The target was the ribosomal processing cysteine protease Prp from Thermovirga, and the binder was a minibinder of 93 residues.

Target sequence: MTNVRIYREGRKIKAIEVEGHSGYDEYGKDIVCSALSTVVQMVELGIREVLKCSGYDVKQDKERGFMGIYLLDSEDCEKAQILLETAAKSLKAIENGYGDYVKVWEVAHND

Starting binder sequence: MKLKEVMEAFKDAIKKFKDMVEDSDDKTAKKAGAFVLAFSAMVSNIEEIIEEEDDDDDDDELDELLSRFLELALKAFEEFIDFIDENNRRSGG

Folding the sequences together gives this model.
């Protein structure tokens, strides 16, 4: 199962993490995992190439099947919220279609 | 490219891919379905954002951001399709 964690401070998204293998497909061809990772990668591309903002960070760990994007300076990247909310809705849509393999968690950032 | 044009191009690409997946066997459809859901939800959310804009006050900065983001997303979607096609010399498993 892949766990998606959406970290919020109030209404603002501060981070999105994708971790684990979905078990949807056999070894090496987990397309559900690939779709989740692609959503996170598109947000990074949007923040970097469209907003041209550097107040974010990305972490990857292929051994864990982990990818995370983190908003470090919300004032510098305020418009990143539009992209992050769009990503959150895409991740939840995957969960709605693949709920046996994907779980989306809403997490308080300051906890 | 203007936001409406990019959005329609993306919708067309999603629809064409969705139709191709529906014509394939169950394994191929399930492999591709997650991407269809992700990109469809993205386009729907952006449509909702546009509908919430004031009709009297077009936000050119917001529209440009969404247009450029959708162009990046469409490129990623097309690369995913190419990846699936490369790994799938025969339809289905």
């Amino acid at each position: 199962m892949t766990n998606v964690r959406i970290y919020r401070e109030g209404r603002k998204i501060k981070a999105i993490e994708v971790e684990g293998h979905s078990g949807y497909d056999e070894y090496g061809k987990d397309i559900v995992c690939s779709a989740l990772s692609t959503v996170v990668q598109m947000v990074e591309l949007g923040i970097r190439e469209v907003l041209k903002c550097s107040g974010y960070d990305v972490k990857q760990d292929k051994e864990r099947g982990f990818m995370g994007i983190y908003l470090l300076d919300s004032e510098d990247c305020e418009k990143a919220q539009i992209l992050l909310e769009t990503a959150a809705k895409s991740l939840k849509a995957i969960e709605n279609g693949y709920g046996d393999y994907v779980k989306v968690w809403e997490v308080a950032h300051n906890d | 490219m203007k936001l409406k044009e990019v959005m329609e191009a993306f919708k067309d690409a999603i629809k064409k891919f969705k139709d191709m997946v529906e014509d394939s066997d169950d394994k191929t459809a399930k492999k591709a379905g997650a991407f269809v859901l992700a990109f469809s939800a993205m386009v729907s959310n952006i449509e909702e954002i546009i509908e919430e804009e004031d009709d009297d006050d077009d936000d050119d900065e917001l529209d440009e951001l969404l247009s450029r983001f959708l162009e990046l997303a469409l490129k990623a979607f097309e690369e995913f399709i190419d990846f699936i096609d490369e790994n799938n010399r025969r339809s289905g498993g």

The verdicts on binding given here were computed from modelled structures of the complex, as were the structures themselves; nothing was measured, and whether any of these designs binds is unknown.

The first step combined three mutations, K31→L/A34→L/L65→T, the first two on the binder's helix 2 and the third on helix 3. Summed up in a word, the predicted effect on binding was worse, and the starting design remained the current lead. In that design, K31 lay against the target's I31, A34 touched V32 and Y98 and hydrogen-bonded to Y98 through its own backbone, and L65 sat among V50, L51 and L83. The model could not place the triple mutant reliably, so its new contacts cannot be read. Threonine, smaller and more polar than leucine, may have suited the greasy surroundings of position 65 poorly, but the three changes were not separated.

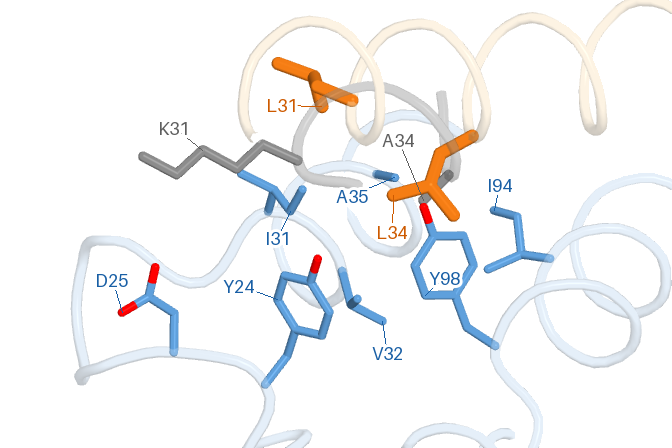
Close-up of A34→L and K31→L, with the old side chains in gray, the new ones in orange and the target's residues, among them I31, V32 and Y98, in blue. The close-ups each come from a single predicted structure, whose polar contacts are dashed; the discussion ignores those that don't recur across predictions.

The second step made a single mutation on helix 3, F69→L. Were it adopted, the target was predicted to be held more weakly, so the current lead was kept. F69 had rested against the target's M42 and L83, whereas the position of L69 could not be modelled with confidence. Leucine is smaller than phenylalanine and has no aromatic ring, and a poorer fill between these two greasy residues is a likely reason for the decline.

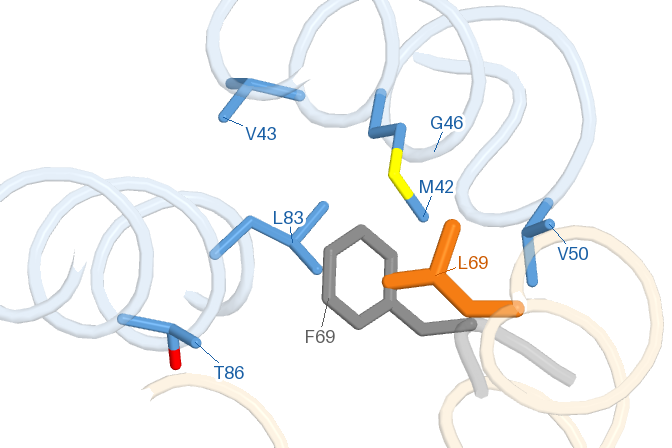
Close-up of F69→L, with the target's M42, V43, G46, V50, L83 and T86.

The third step joined N45→Q on helix 2 to E61→D/A76→V on helix 3. Its effect on binding was predicted to be favorable, and all three mutations were carried forward in a new lead. N45 had hydrogen-bonded to the target's T86 and K89; Q45 kept its packing against both but lost the hydrogen bonds. E61 had formed a salt bridge with K79, and D61 came only marginally near it. V76 still touched the target's M42, as A76 had. The extra greasy surface of valine beside M42 may have helped, although the step does not show which mutation mattered.

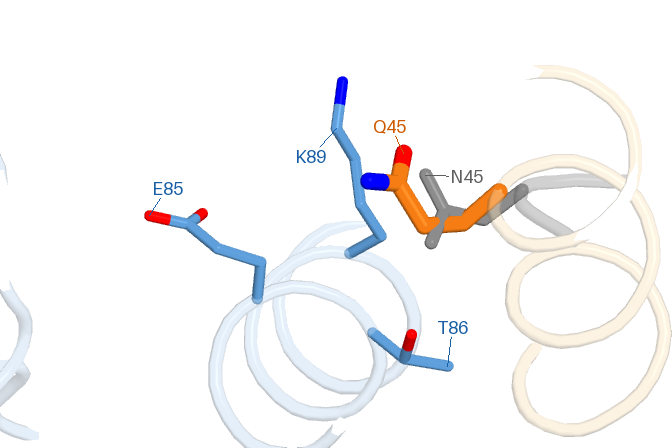
Close-up of N45→Q, with the target's E85, T86 and K89.

In the fourth step a change was made to the binder at three positions, K31→Y/M42→Q on helix 2 and F69→S on helix 3. The predicted outcome for binding was a large decline, and the current lead stood. There, K31 lay against the target's I31, the binder's M42 met the target's M42 and T86, and F69 reached M42, G46 and L83. None of the replacements could be placed with confidence. Glutamine and serine are both more polar than the residues they replaced, which probably counted against them beside the target's M42.

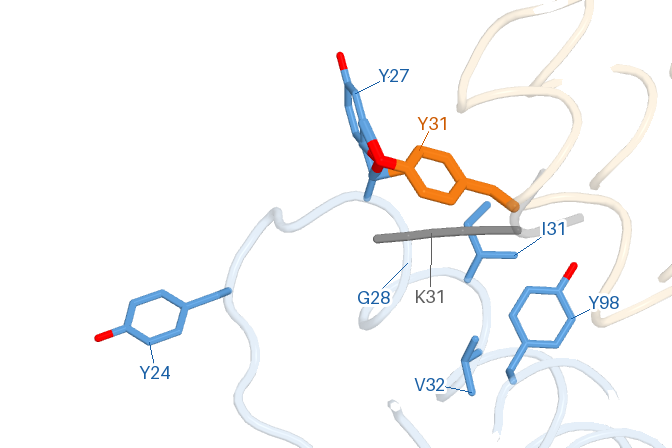
Close-up of K31→Y, with the target's Y24, Y27, G28, I31, V32 and Y98.

The fifth step was E51→N alone, on helix 2. In a word, its predicted effect was neutral, and the mutation was not carried forward. Neither E51 nor N51 had a lasting contact with the target. Removing a negative charge there seems to have mattered little, as might be expected of a side chain that takes no part in the interface.

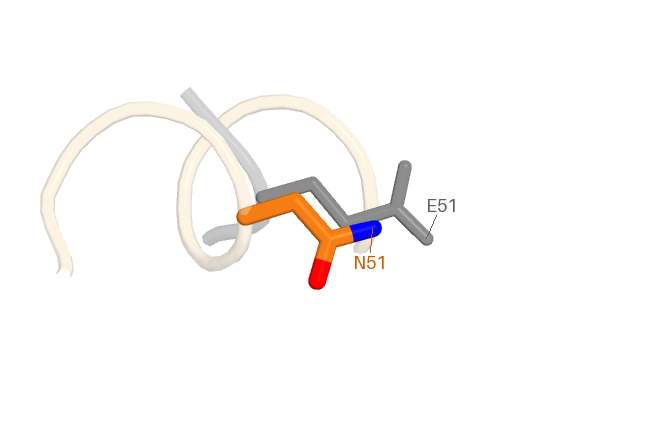
Close-up of E51→N, where no target residue is close enough to be drawn.

The sixth step placed three mutations on helix 2, K31→A/L37→D/I49→L. With them, the target was expected to be held much more weakly, and the current lead was retained. K31 had covered the target's I31, L37 had packed against A93 and Y98, and I49 had come only loosely near I82 and T86. No reliable arrangement was found for the mutant. The plainest suspect is L37→D, which puts a negative charge where a greasy side chain had been, though it was not tested alone.

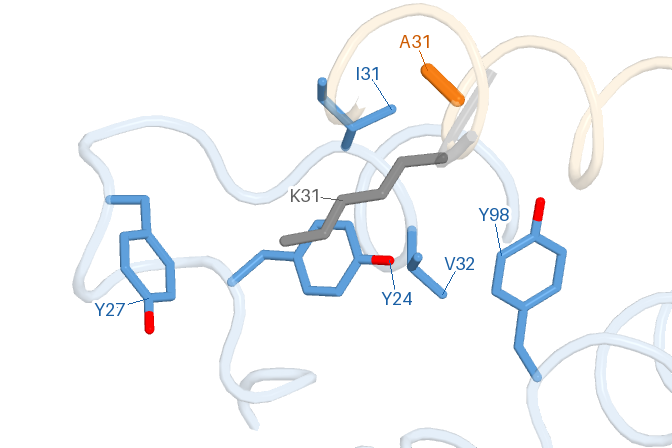
Close-up of K31→A, with the target's Y24, Y27, I31, V32 and Y98.

The seventh step was the single mutation F35→Y on helix 2. Its effect on binding was predicted to be favorable, and Y35 entered the lead. The contacts do not readily explain this. F35 had packed against the target's I31, S34, A35 and T38, while Y35 kept only a slight contact with T38. Elsewhere, the binder's I46 gained a contact with T86. Tyrosine adds a polar hydroxyl to the ring, but no hydrogen bond from it was seen.

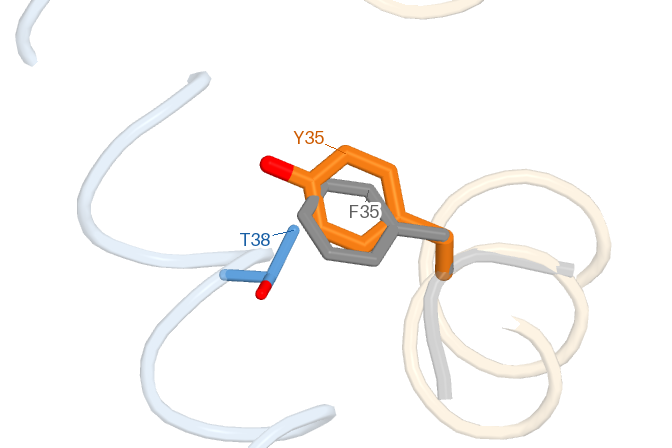
Close-up of F35→Y, with the old binder laid onto the new pose and the target's T38 drawn.

In the eighth step a change was made to the binder at F39→Y/E52→D on helix 2 and L72→M on helix 3. The predicted outcome was a decline, and the lead did not change. Y39 kept the contacts of F39 with the target's T38 and M42, and position 52 had no steady contact before or after. L72 had touched M42 and L45; M72 held L45, gained V50 and lost M42. V76, itself unaltered, also lost M42. This thinner greasy contact around the target's M42 fits the result, but no single mutation can be blamed.

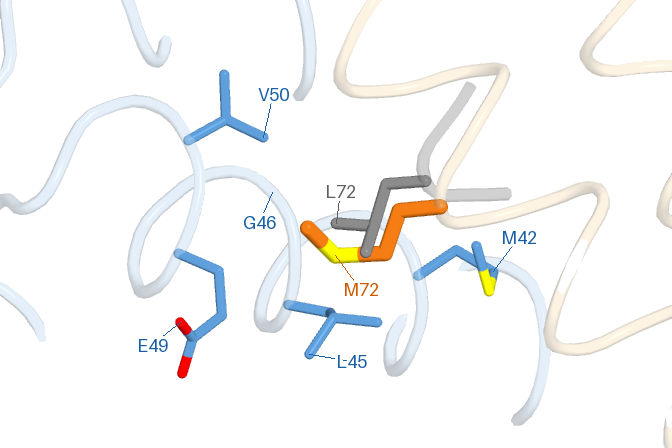
Close-up of L72→M, with the target's M42, L45, G46, E49 and V50.

The ninth step tested L37→F alone, on helix 2. In a word, it was predicted to be worse, and L37 stayed in the lead. In the current lead, L37 packed against the target's A35, I94 and Y98; F37 kept only Y98. The larger aromatic ring, though just as greasy, appears to have fitted this small site less well.

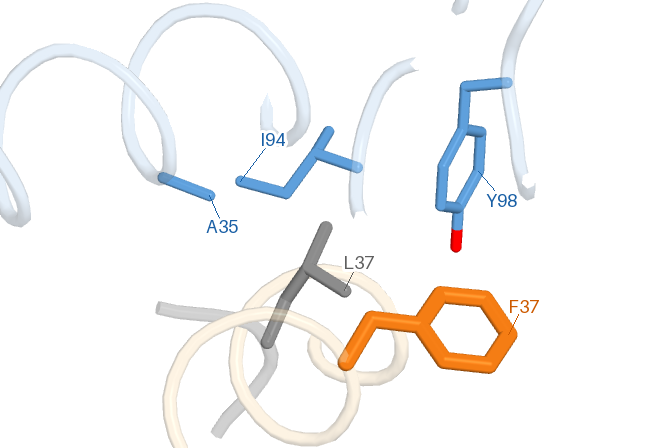
Close-up of L37→F, with the target's A35, I94 and Y98.

The tenth step combined A38→V/A41→Q on helix 2 with A73→S on helix 3. Should these be adopted, the model expected a far weaker hold on the target, so they were left out of the lead. A38 had sat against the target's A35 and T38, A41 against S90, and A73 against M42. The replacements had no dependable placement. All three side chains are larger than alanine, and crowding is a reasonable inference, but the step cannot say at which position.

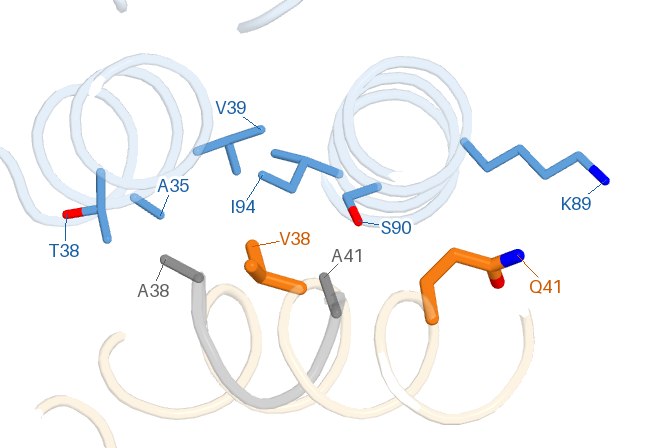
Close-up of A38→V and A41→Q, with the target's A35, T38, V39, K89, S90 and I94.

The eleventh step made D61→E/L65→I/D82→A, all on helix 3, the first restoring the starting residue. The effect on binding was predicted to be favorable, and all three were carried forward. Positions 61 and 82 had no steady contact with the target before or after, so the salt bridge to K79 did not return. L65 had touched the target's L51 and I82; I65 kept L51 and exchanged I82 for L83. Isoleucine preserved the greasy character of the site, but the contacts do not show where the gain arose.

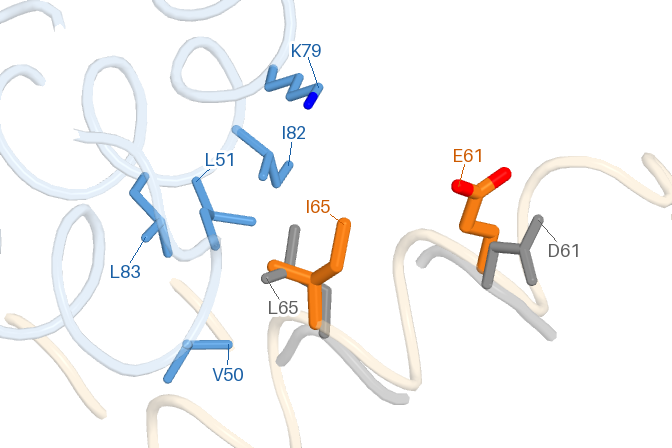
Close-up of L65→I and D61→E, with the target's V50, L51, K79, I82 and L83.

In the twelfth step a change was made to the binder at G33→S/A38→N on helix 2 and V76→L on helix 3. The predicted outcome was a large decline, and the current lead was unchanged. G33 had made only a faint contact with the target's I31, A38 had packed against A35 and T38, and V76 against M42. The mutant could not be positioned with confidence. Asparagine is bulkier and more polar than alanine, a likely burden at position 38, though the other two changes may have contributed.

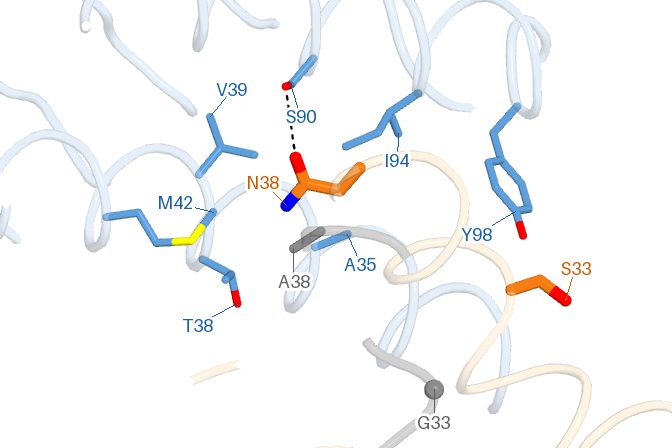
Close-up of A38→N and G33→S, with the target's A35, T38, V39, M42, S90, I94 and Y98.

The thirteenth step brought together A34→H/L37→S on helix 2 and V76→M on helix 3. Summed up, the combination was predicted to be far worse, and it was not kept. A34 had nestled against the target's I31, S34 and A35, L37 against A35, I94 and Y98, and V76 against M42. Where the new side chains would lie remained uncertain. Serine gives up most of leucine's greasy surface, which may explain part of the loss.

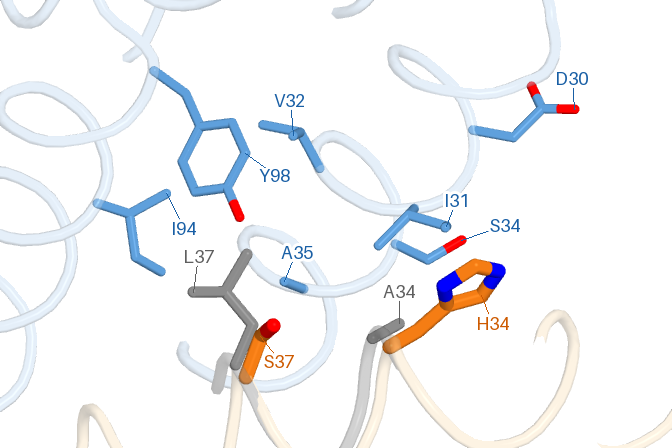
Close-up of A34→H and L37→S, with the variant laid onto the earlier design's pose and the target's I31, S34, A35, I94 and Y98 among the residues drawn.

The fourteenth step paired A38→V on helix 2 with L66→Y on helix 3. With both in place, the target was predicted to be held far more weakly, and the lead stood. V38 kept A35 but met V39 instead of T38. Y66 kept the contact of L66 with I82 and added a hydrogen bond to T86, while I65 gained I82. Against this, F69 lost V43, and both L72 and A73 lost the target's M42. The new hydrogen bond evidently did not make up for the greasy contacts lost, whichever mutation disturbed them.

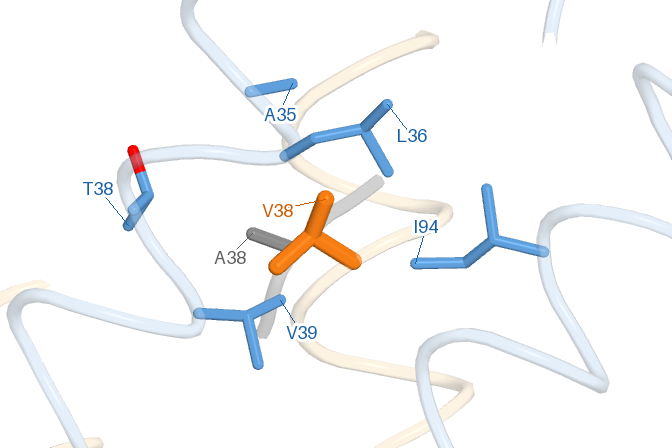
Close-up of A38→V, with the target's A35, L36, T38, V39 and I94.

The fifteenth step made A29→Q/G33→A, both on helix 2. Its effect on binding was predicted to be favorable, and both mutations joined the lead. Position 29 had no steady contact with the target in either form. A33, however, packed against I31, where G33 had hardly reached it, and the side chain of R68 gained a hydrogen bond to the backbone of V50. The small greasy side chain of alanine may have helped beside I31, although the pair was not separated.

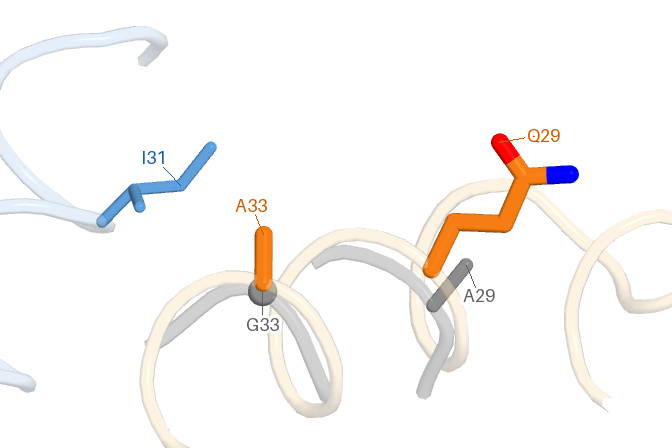
Close-up of G33→A and A29→Q, with the target's I31.

In the sixteenth step a change was made to the binder at L37→I/I49→R on helix 2 and A73→L on helix 3. The predicted outcome was a decline, and the lead was kept. I37 retained all the contacts of L37, with A35, I94 and Y98, and L73 still touched M42. R49 left K89 for I82. The backbone of A41 gained a hydrogen bond to S90, and the binder's M42 gained T86 and S90, but A34 lost I31, F39 lost T38 and I65 lost L83. A positive charge introduced near the target's K89 may have been unfavorable, though the blame cannot be assigned.

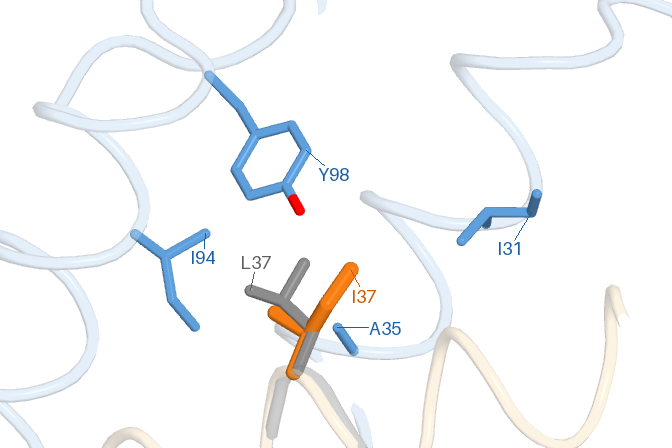
Close-up of L37→I, with the target's I31, A35, I94 and Y98.

The seventeenth step combined D26→G on helix 2 with I84→V on helix 3. In a word, the predicted effect was neutral, and neither mutation was adopted. No steady contact with the target existed at either position, before or after, which is consistent with the lack of effect.

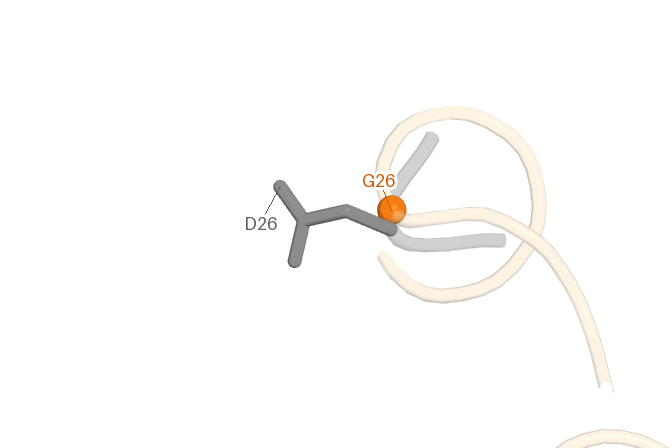
Close-up of D26→G, where no target residue is close enough to be drawn.

The best design overall was therefore the lead set at the fifteenth step. It differed from the starting binder by A29→Q/G33→A/F35→Y/N45→Q/L65→I/A76→V/D82→A, and its binding was predicted to be far better.

Final binder sequence: MKLKEVMEAFKDAIKKFKDMVEDSDDKTQKKAAAYVLAFSAMVSQIEEIIEEEDDDDDDDELDEILSRFLELALKVFEEFIAFIDENNRRSGG

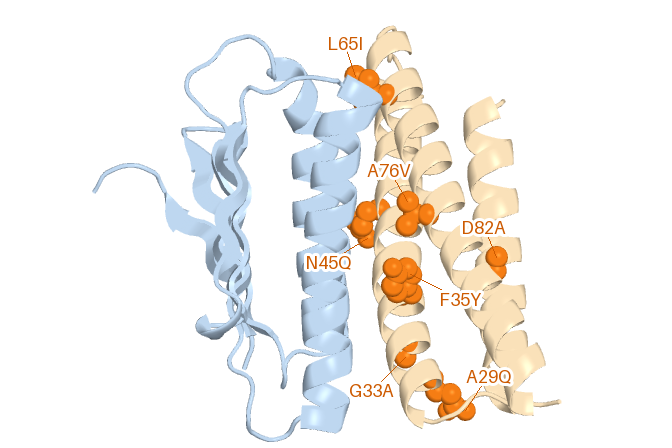
The whole final complex, with the target in pale blue, the binder in pale orange and the side chains that differ from the start shown as orange spheres.

Taken together, the predictions favor a binder that lays two helices with mostly greasy faces against this target. On helix 2, position 37 should stay leucine, facing A35, I94 and Y98: phenylalanine was worse by itself, and aspartate, serine and isoleucine all appeared in losing combinations. Positions 34 and 38 favor alanine, since every larger residue tried there belonged to a step that lost. Alanine at 33, against I31, came in with a gain, whereas serine there accompanied a loss. Tyrosine at 35 was favorable alone, for reasons the contacts leave open.

On helix 3, position 69 calls for phenylalanine, which fills the space around M42, V43, G46 and L83; leucine alone was worse. Position 65 suits a greasy side chain near L51 and L83, with isoleucine part of a gain and threonine part of a loss. Valine at 76 and alanine at 73 both meet the target's M42. Valine arrived with a gain, while leucine or methionine at 76, and serine or leucine at 73, came only in losing sets, so the case there is suggestive rather than settled.

Polar contacts seem to have a supporting role: R68 reaches the backbone of V50, and Q45 lies against K89 and S90, but the early salt bridge to K79 proved dispensable in the predictions. What the predictions advise against is charge or polarity in the greasy core, and added bulk where helix 2 runs close to the target. Changes at positions without contact, such as 51, offered little by themselves.